# Antibody Fv design against an EthD family reductase

The target is an EthD family reductase from Hyphomicrobiales.

Target sequence: MSIGYFVRYEGQSQEPERFIDYYMNTHGTFMKAYPGIRSAIVHLPVQGWHDPLKINPGSSFMLGEFTFDSVEALNAALASEARIRAREDAGRFPHFEGKVTHQAFKKHILF

Starting Fv, numbered sequentially along each chain: VH: EVQLVESGGGLVQPGGSLRLSCAASGFTSSIIYTHWVRQAPGKGLEWVASIVPIYGTTSYADSVKGRFTISADTSKNTAYLQMNSLRAEDTAVYYCAREEYSSSSGWDIGLLYWGQGTLVTVSS VL: DIQMTQSPSSLSASVGDRVTITCRASQSVNYYLAWYQQKPGKAPKLLIYSADDLQSGVPSRFSGSRSGTDFTLTISSLQPEDFATYYCQQYVGSPFTFGQGTKVEIK

The two are predicted to dock like this:
């Protein structure tokens, strides 16, 4: 049973390509140092898809997904020096305006 | 209960030295920043120095760099500020303060815990 | 170094007034911005963290907001116990700079 820790960006950047490049190529190196981290996945919106069910579509600019083996492993990473370094690096992000939220989920793989 | 208690303030002549202590109790982790923040009489808050006690990582305001040294003894849950080459402009109430982490929001909380301060007076 | 420019330096207000205090960072601090209240002879007290999160035990009349590097503390209806000096502080990283403070006085 694994834990997905999600960081969701709801908003816009004046330099969206630069923000994404920085996040993936620079900020990601700080998160790689998190003790117990198993994977880091950045989800970007795609164009041209269609939802025939007309469920309220999301508007996320970017979604980061970071996987840990347990809540204890996640908590240890969040209490680490690596997290402090990642916080400092967040001050160097390119422009972003909007809401950023964090949430942890229990992951169940269906198939 | 979380508590921070400063000690070691007093009157000192310019060029003198003083060592402040910040004794912490009720904390379960020393991975987060401990800070010294000062306030001169009638003035605003000024950040002085910070330490991450378990890693010994330190940083200093330019105004005190080379004169002040922050340290910690994790076995005693105590942070220290060694102040050398004191100047009149170092006269202030010195607070120790400590960050906290919110498990419900996933964000660092900033300086949640503060001591009551210790007065340092530097005068001829 | 990140400079925190706080305004106004002082203001006069009456009980029941809406009070707005602003703080500008010279460069990005992301959401790592806190607001403190300080009464004479007392240590500062944390009100708001992460730009807009209300600390436990703080009255809901206090709120924070962020637009880029501009931050606002709002007191929706000023109470007698709110007459104090307010400080913003960035805590993204060293140096952990404070704004100059805003004294809120009785009109």
């Amino acid at each position: 049973m694994s834990i997905g820790y999600f960081v969701r960006y709801e908003g816009q950047s004046q330099e969206p390509e630069r923000f994404i490049d920085y996040y993936m190529n620079t900020h990601g190196t700080f998160m790689k140092a998190y003790p117990g981290i198993r994977s880091a996945i950045v989800h970007l919106p795609v164009q041209g898809w269609h939802d025939p069910l007309k469920i309220n579509p999301g508007s996320s600019f970017m979604l980061g997904e970071f996987t840990f083996d347990s809540v204890e492993a996640l908590n240890a990473a969040l209490a680490s020096e690596a997290r402090i370094r990642a916080r400092e690096d967040a001050g160097r992000f390119p422009h972003f305006e909007g809401k950023v939220t964090h949430q942890a989920f229990k992951k169940h793989i269906l198939f | 209960e979380v508590q921070l208690v400063e000690s070691g303030g007093g009157l000192v002549q310019p060029g003198g030295s003083l060592r402040l202590s910040c004794a912490a109790s009720g904390f379960t982790s020393s991975i987060i920043y401990t800070h010294w923040v000062r306030q001169a009489p009638g003035k605003g808050l000024e950040w002085v120095a910070s330490i991450v006690p378990i890693y010994g990582t330190t940083s200093y305001a330019d105004s005190v760099k080379g004169r002040f040294t922050i340290s910690a003894d994790t076995s005693k849950n105590t942070a220290y500020l060694q102040m050398n080459s004191l100047r009149a402009e170092d006269t202030a109430v010195y607070y120790c303060a400590r960050e906290e982490y919110s498990s419900s929001s996933g964000w660092d909380i900033g300086l949640l815990y503060w001591g009551q301060g210790t007065l340092v007076t530097v005068s001829s | 170094d990140i400079q925190m420019t706080q305004s106004p330096s002082s203001l006069s207000a009456s009980v029941g007034d809406r009070v707005t205090i602003t703080c500008r960072a010279s460069q990005s601090v992301n959401y790592y911005l806190a607001w403190y209240q300080q009464k004479p002879g007392k240590a500062p007290k944390l009100l708001i963290y992460s730009a807009d999160d209300l600390q436990s035990g703080v009255p809901s009349r206090f709120s924070g907001s962020r637009s880029g590097t501009d931050f606002t503390l709002t007191i929706s209806s000023l109470q007698p116990e709110d007459f104090a000096t307010y400080y913003c502080q960035q805590y993204v990283g060293s140096p952990f700079t404070f704004g100059q403070g805003t004294k809120v006085e009785i009109k």

All structures here are computed rather than measured, as is every judgment that a replacement raises, lowers or preserves binding.

## Round 1

Judged against the parent sequence, the VH V52L and VH D108Q variant has a far looser predicted hold on the target. In the parent, VH Val52 rests on target Ile84, and VH Asp108 in CDR-H3 forms salt bridges with target Arg83 and Arg87. The variant cannot be placed reliably. Losing the negative charge is a plausible cause, though the larger leucine may also fit poorly.

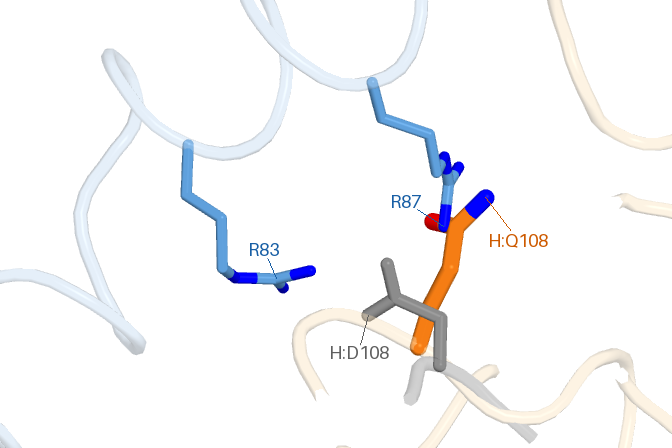
VH D108Q by target Arg83 and Arg87, with the variant laid onto the parent's pose (old side chain gray, new orange, target residues blue). Dashes in these pictures mark polar contacts in a single prediction; a bond that most other predictions lack is treated as absent in the text.

## Round 2

With VH T57R and VL V92I present, the binder's hold is expected to tighten, and this becomes the parent sequence. In CDR-H2, Thr57 hydrogen-bonds to target Glu81, whereas arginine lies against it and forms a salt bridge, despite the like charge of target Arg85 nearby. In CDR-L3, Val92 only grazes the target, while the larger isoleucine packs against target Arg87, Glu88 and Ala90. VL Asp53 also gains a salt bridge to target Lys99. Either replacement could account for the gain.

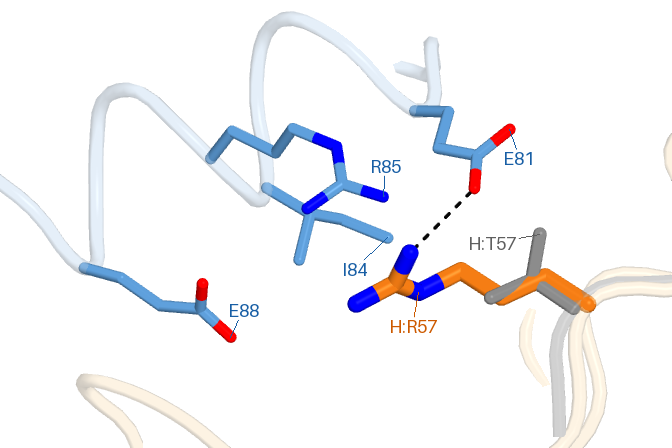
VH T57R by target Glu81, Ile84, Arg85 and Glu88, with the old binder laid onto the new pose.

## Round 3

VH Y33F with VL N30M confers improved predicted binding, and both are carried forward. Phe33 in CDR-H1 keeps the tyrosine's contact with target Ile84 and adds one with Arg87. Met30 in CDR-L1 gives up the asparagine's hydrogen bond to the backbone of target Ala90, but packs on both Ala90 and Phe93. These nonpolar surfaces probably suit the less polar side chains.

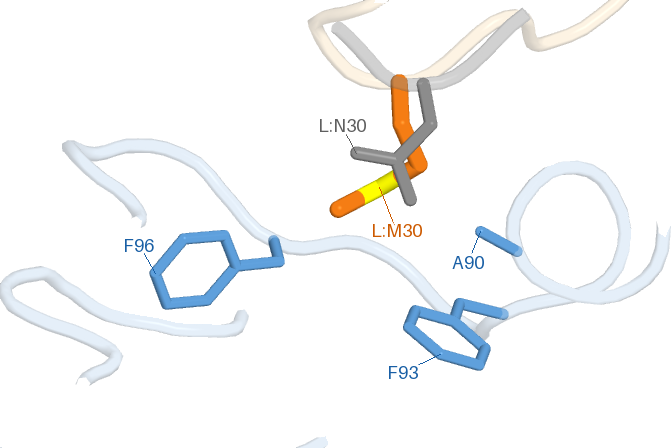
VL N30M by target Ala90, Phe93 and Phe96.

## Round 4

The computed verdict on VH I32L with VH R57N is worsened binding, so the parent sequence stays. Ile32 only brushes target Leu78, and leucine settles against Ala79. Arg57, which in the current parent pairs with target Glu81 and Glu88 and touches Ile84, gives way to an asparagine that merely hydrogen-bonds to Glu81. The lost charge and reach are the likelier cause.

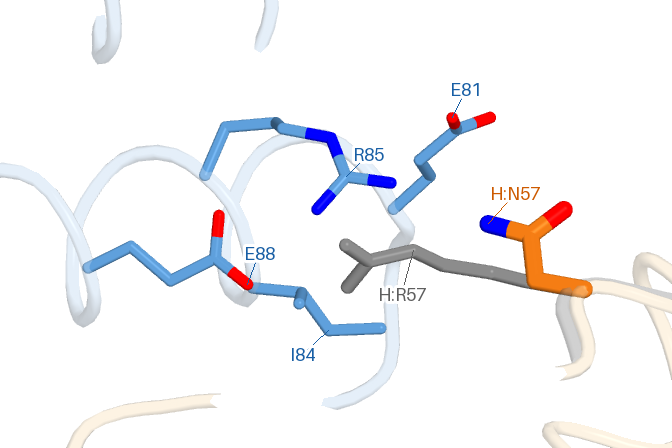
VH R57N by target Glu81, Ile84, Arg85 and Glu88.

## Round 5

Against the parent sequence, the VH Y101H and VL I92Y variant is predicted to hold far more loosely, and is dropped. The parent's VH Tyr101 packs on target Leu78, and VL Ile92 on Arg87 and Ala90. No dependable binding arrangement emerges for the variant. Histidine may be too polar for the leucine, or tyrosine too bulky for the isoleucine's space.

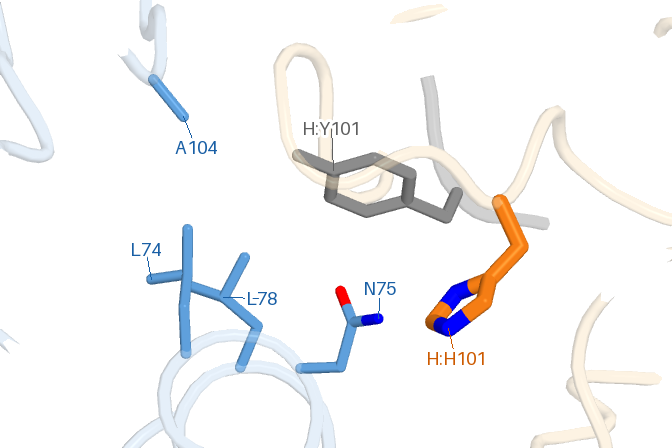
VH Y101H by target Leu74, Asn75, Leu78 and Ala104.

## Round 6

With VH F33Y and VL D53Y, the modelled hold stays about the same, and the parent sequence is kept. The restored tyrosine at VH 33 contacts target Ile84 but not Arg87. In CDR-L2, Tyr53 loses the aspartate's salt bridge to target Lys99 and only skims that strand. Both lost contacts appear dispensable, which hints that Met30 contributes more than Phe33 to the gain in round 3.

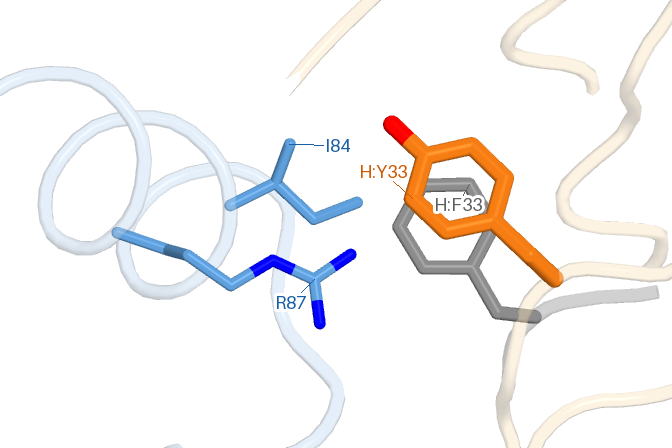
VH F33Y by target Ile84 and Arg87.

## Round 7

VH F33N with VL Y91K confers greatly diminished predicted binding and is discarded. Asparagine makes no lasting contact where the Phe33 ring covers target Ile84 and Arg87. Lys91 keeps the tyrosine's backbone hydrogen bond to target Arg87, but may bring an unwelcome positive charge near it. The disruption extends to CDR-H3: VH Glu99 loses its salt bridge to target Arg87, Asp108 its bridge to Arg83, and Tyr101 its packing on Leu78.

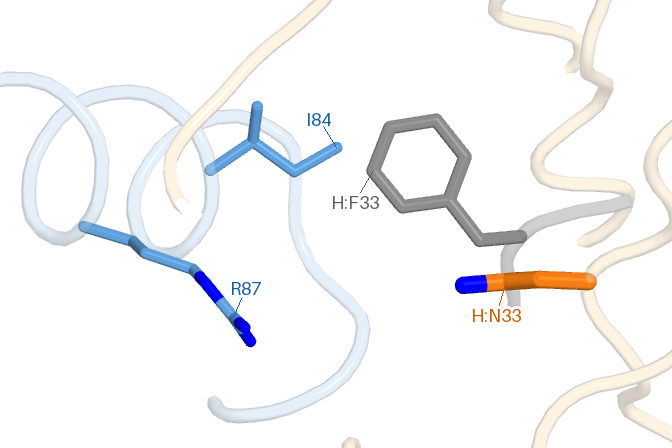
VH F33N by target Ile84 and Arg87.

## Round 8

For VH S105Q with VL Y31L, the computed verdict is roughly steady binding, leaving the parent sequence in place. Serine and glutamine at VH 105 both hardly reach target His102. VL Tyr31 rests on target Val100, and leucine preserves that contact while adding Lys99, so a ring does not seem essential here.

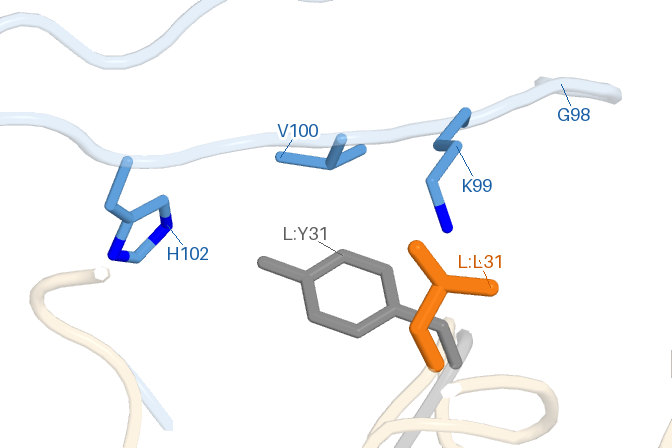
VL Y31L by target Gly98, Lys99, Val100 and His102.

## Round 9

The VL S28A and VL Y31E variant has a looser predicted hold than the parent sequence, and is not kept. Alanine sits against target Gly91 as serine does. Glutamate keeps the tyrosine's packing on target Val100 and adds a hydrogen bond to its backbone. The contacts do not explain the decline, although a charge beside valine could be costly.

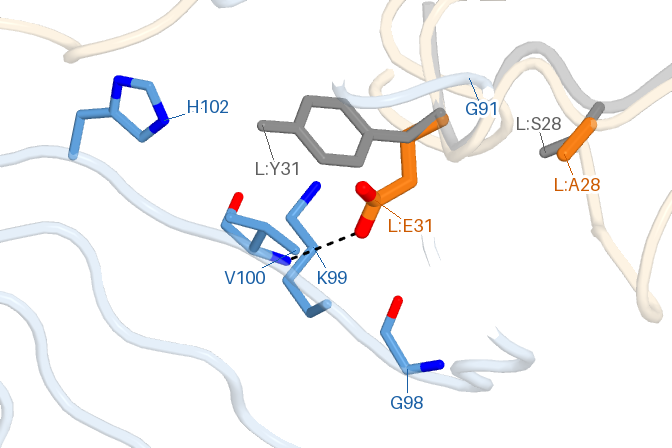
VL Y31E and VL S28A by target Gly91, Gly98, Lys99, Val100 and His102.

## Round 10

Provided VH Y101L and VL G93S are present, the hold is expected to tighten, making this the parent sequence. Leucine packs on target Leu78 as tyrosine does, and serine, like glycine, scarcely meets target Glu88. With contacts unchanged, the reason is uncertain. Leucine may match the nonpolar surface better, or serine may stiffen CDR-L3.

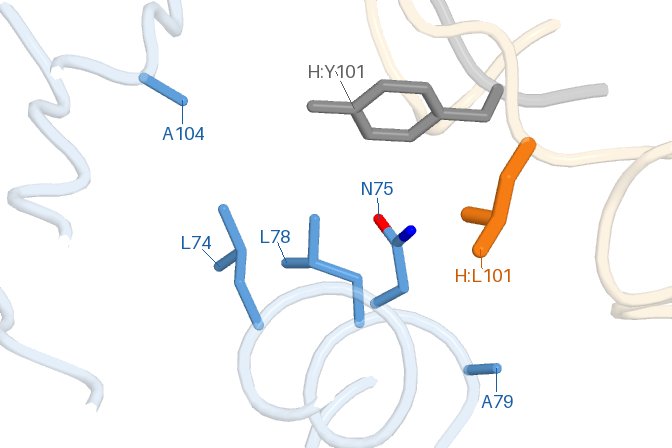
VH Y101L by target Leu74, Asn75, Leu78, Ala79 and Ala104.

## Round 11

VH S30R with VH E99M confers much weaker predicted binding and is set aside. Ser30 grazes target Ala79, and arginine finds no stable partner. Methionine cannot reproduce the Glu99 salt bridge and only brushes target Arg87, the most evident loss. VH Phe33 also leaves that arginine, and VH Val52 leaves target Ile84.

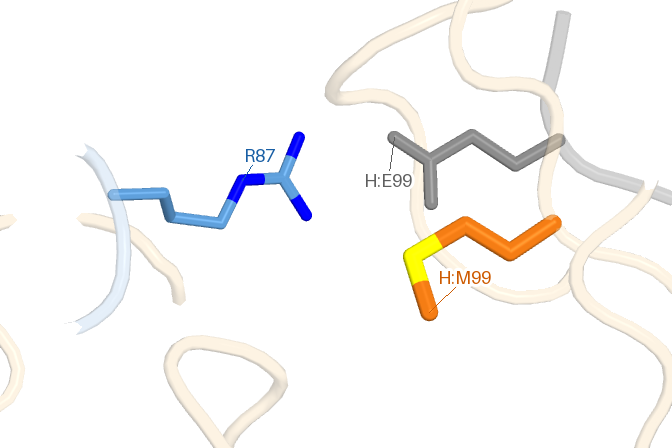
VH E99M by target Arg87.

## Round 12

The computed verdict on VH E99T with VL Y32M is sharply worsened binding, so the parent sequence stands. Methionine takes over the packing of VL Tyr32 on target Arg87, but the short, neutral threonine loses the salt bridge to it, and CDR-H2 contacts rearrange. This again suggests that Glu99 matters, though losing the ring may contribute.

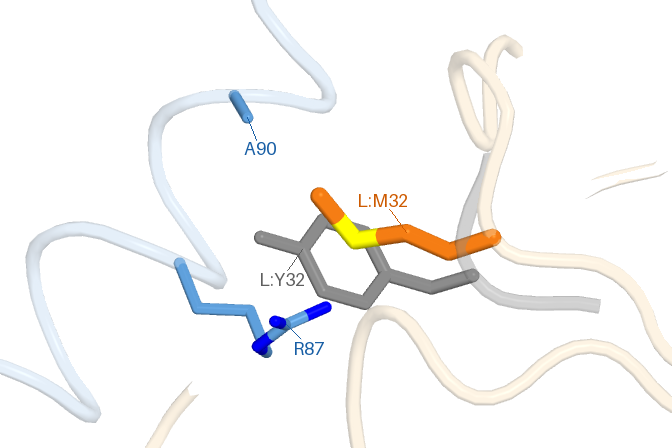
VL Y32M by target Arg87 and Ala90.

## Round 13

Judged against the parent sequence, the VH E99D and VH D108Y variant has a looser predicted hold and is dropped. Asp99 keeps the charge but loses steady contact with target Arg87, presumably because it is shorter. Tyr108 packs on Arg87 in place of the aspartate's salt bridges to Arg83 and Arg87. That packing may soften the loss but does not seem to replace the charge pairing.

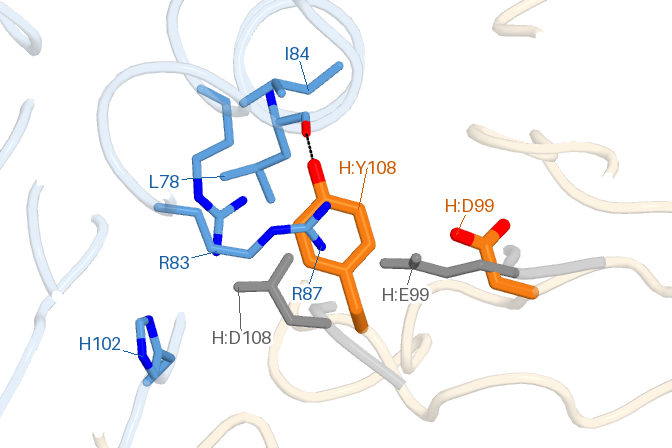
VH D108Y and VH E99D by target Leu78, Arg83, Ile84, Arg87 and His102.

## Round 14

With VL S28R and VL Y31F, the hold is expected to loosen, and the parent sequence stays. Arginine trades the serine's contact with target Gly91 for packing on His95 and a hydrogen bond to the Phe93 backbone. In the current parent, Tyr31 hydrogen-bonds to the backbone of target Gly98, while phenylalanine rests on Val100 instead. Since leucine is tolerated at VL 31, the missing hydroxyl alone is an unconvincing explanation, and replacing Ser28 may matter.

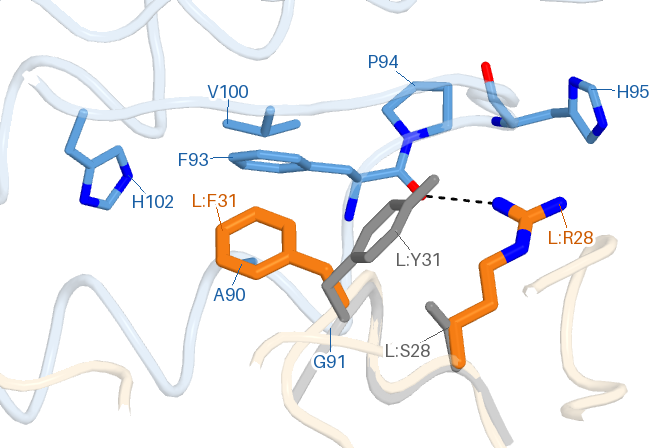
VL Y31F and VL S28R by target Ala90, Gly91, Phe93, Pro94, His95, Val100 and His102.

## The resulting design

The best design is that of round 10, carrying VH Y33F, T57R and Y101L with VL N30M, V92I and G93S. Its predicted binding is far better than that of the starting Fv, and its interface is modelled with moderate confidence.

Final sequence: VH: EVQLVESGGGLVQPGGSLRLSCAASGFTSSIIFTHWVRQAPGKGLEWVASIVPIYGRTSYADSVKGRFTISADTSKNTAYLQMNSLRAEDTAVYYCAREELSSSSGWDIGLLYWGQGTLVTVSS VL: DIQMTQSPSSLSASVGDRVTITCRASQSVMYYLAWYQQKPGKAPKLLIYSADDLQSGVPSRFSGSRSGTDFTLTISSLQPEDFATYYCQQYISSPFTFGQGTKVEIK

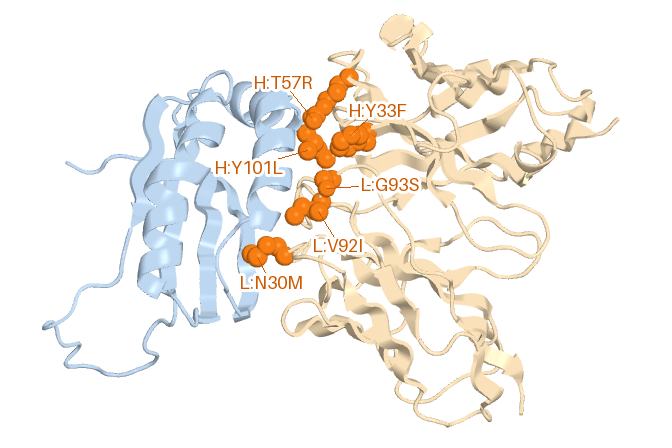
The whole final complex, with the target pale blue, the binder pale orange and side chains that differ from the start as orange spheres.

## What this target wants

The predictions favor a binder built around target Arg87, with glutamate at VH 99 and aspartate at VH 108, the latter also pairing with target Arg83. VH Phe33, VL Tyr32 and VL Ile92 pack around Arg87, and the VL Tyr91 backbone hydrogen-bonds to it. Nearby, they favor a long, positive side chain at VH 57 for target Glu81 and Glu88.

The nonpolar patches appear to suit an aromatic ring at VH 33 over target Ile84, leucine at VH 101 against Leu78, and methionine at VL 30 against Ala90 and Phe93. VH 105, VL 53 and VL 31 tolerate some change.

The predictions argue against neutralizing the CDR-H3 acids, shortening Glu99, removing Arg57, or putting asparagine at VH 33 or histidine at VH 101. They also give no reason to replace VL Ser28. Because replacements always come in pairs, each single-position preference remains an inference.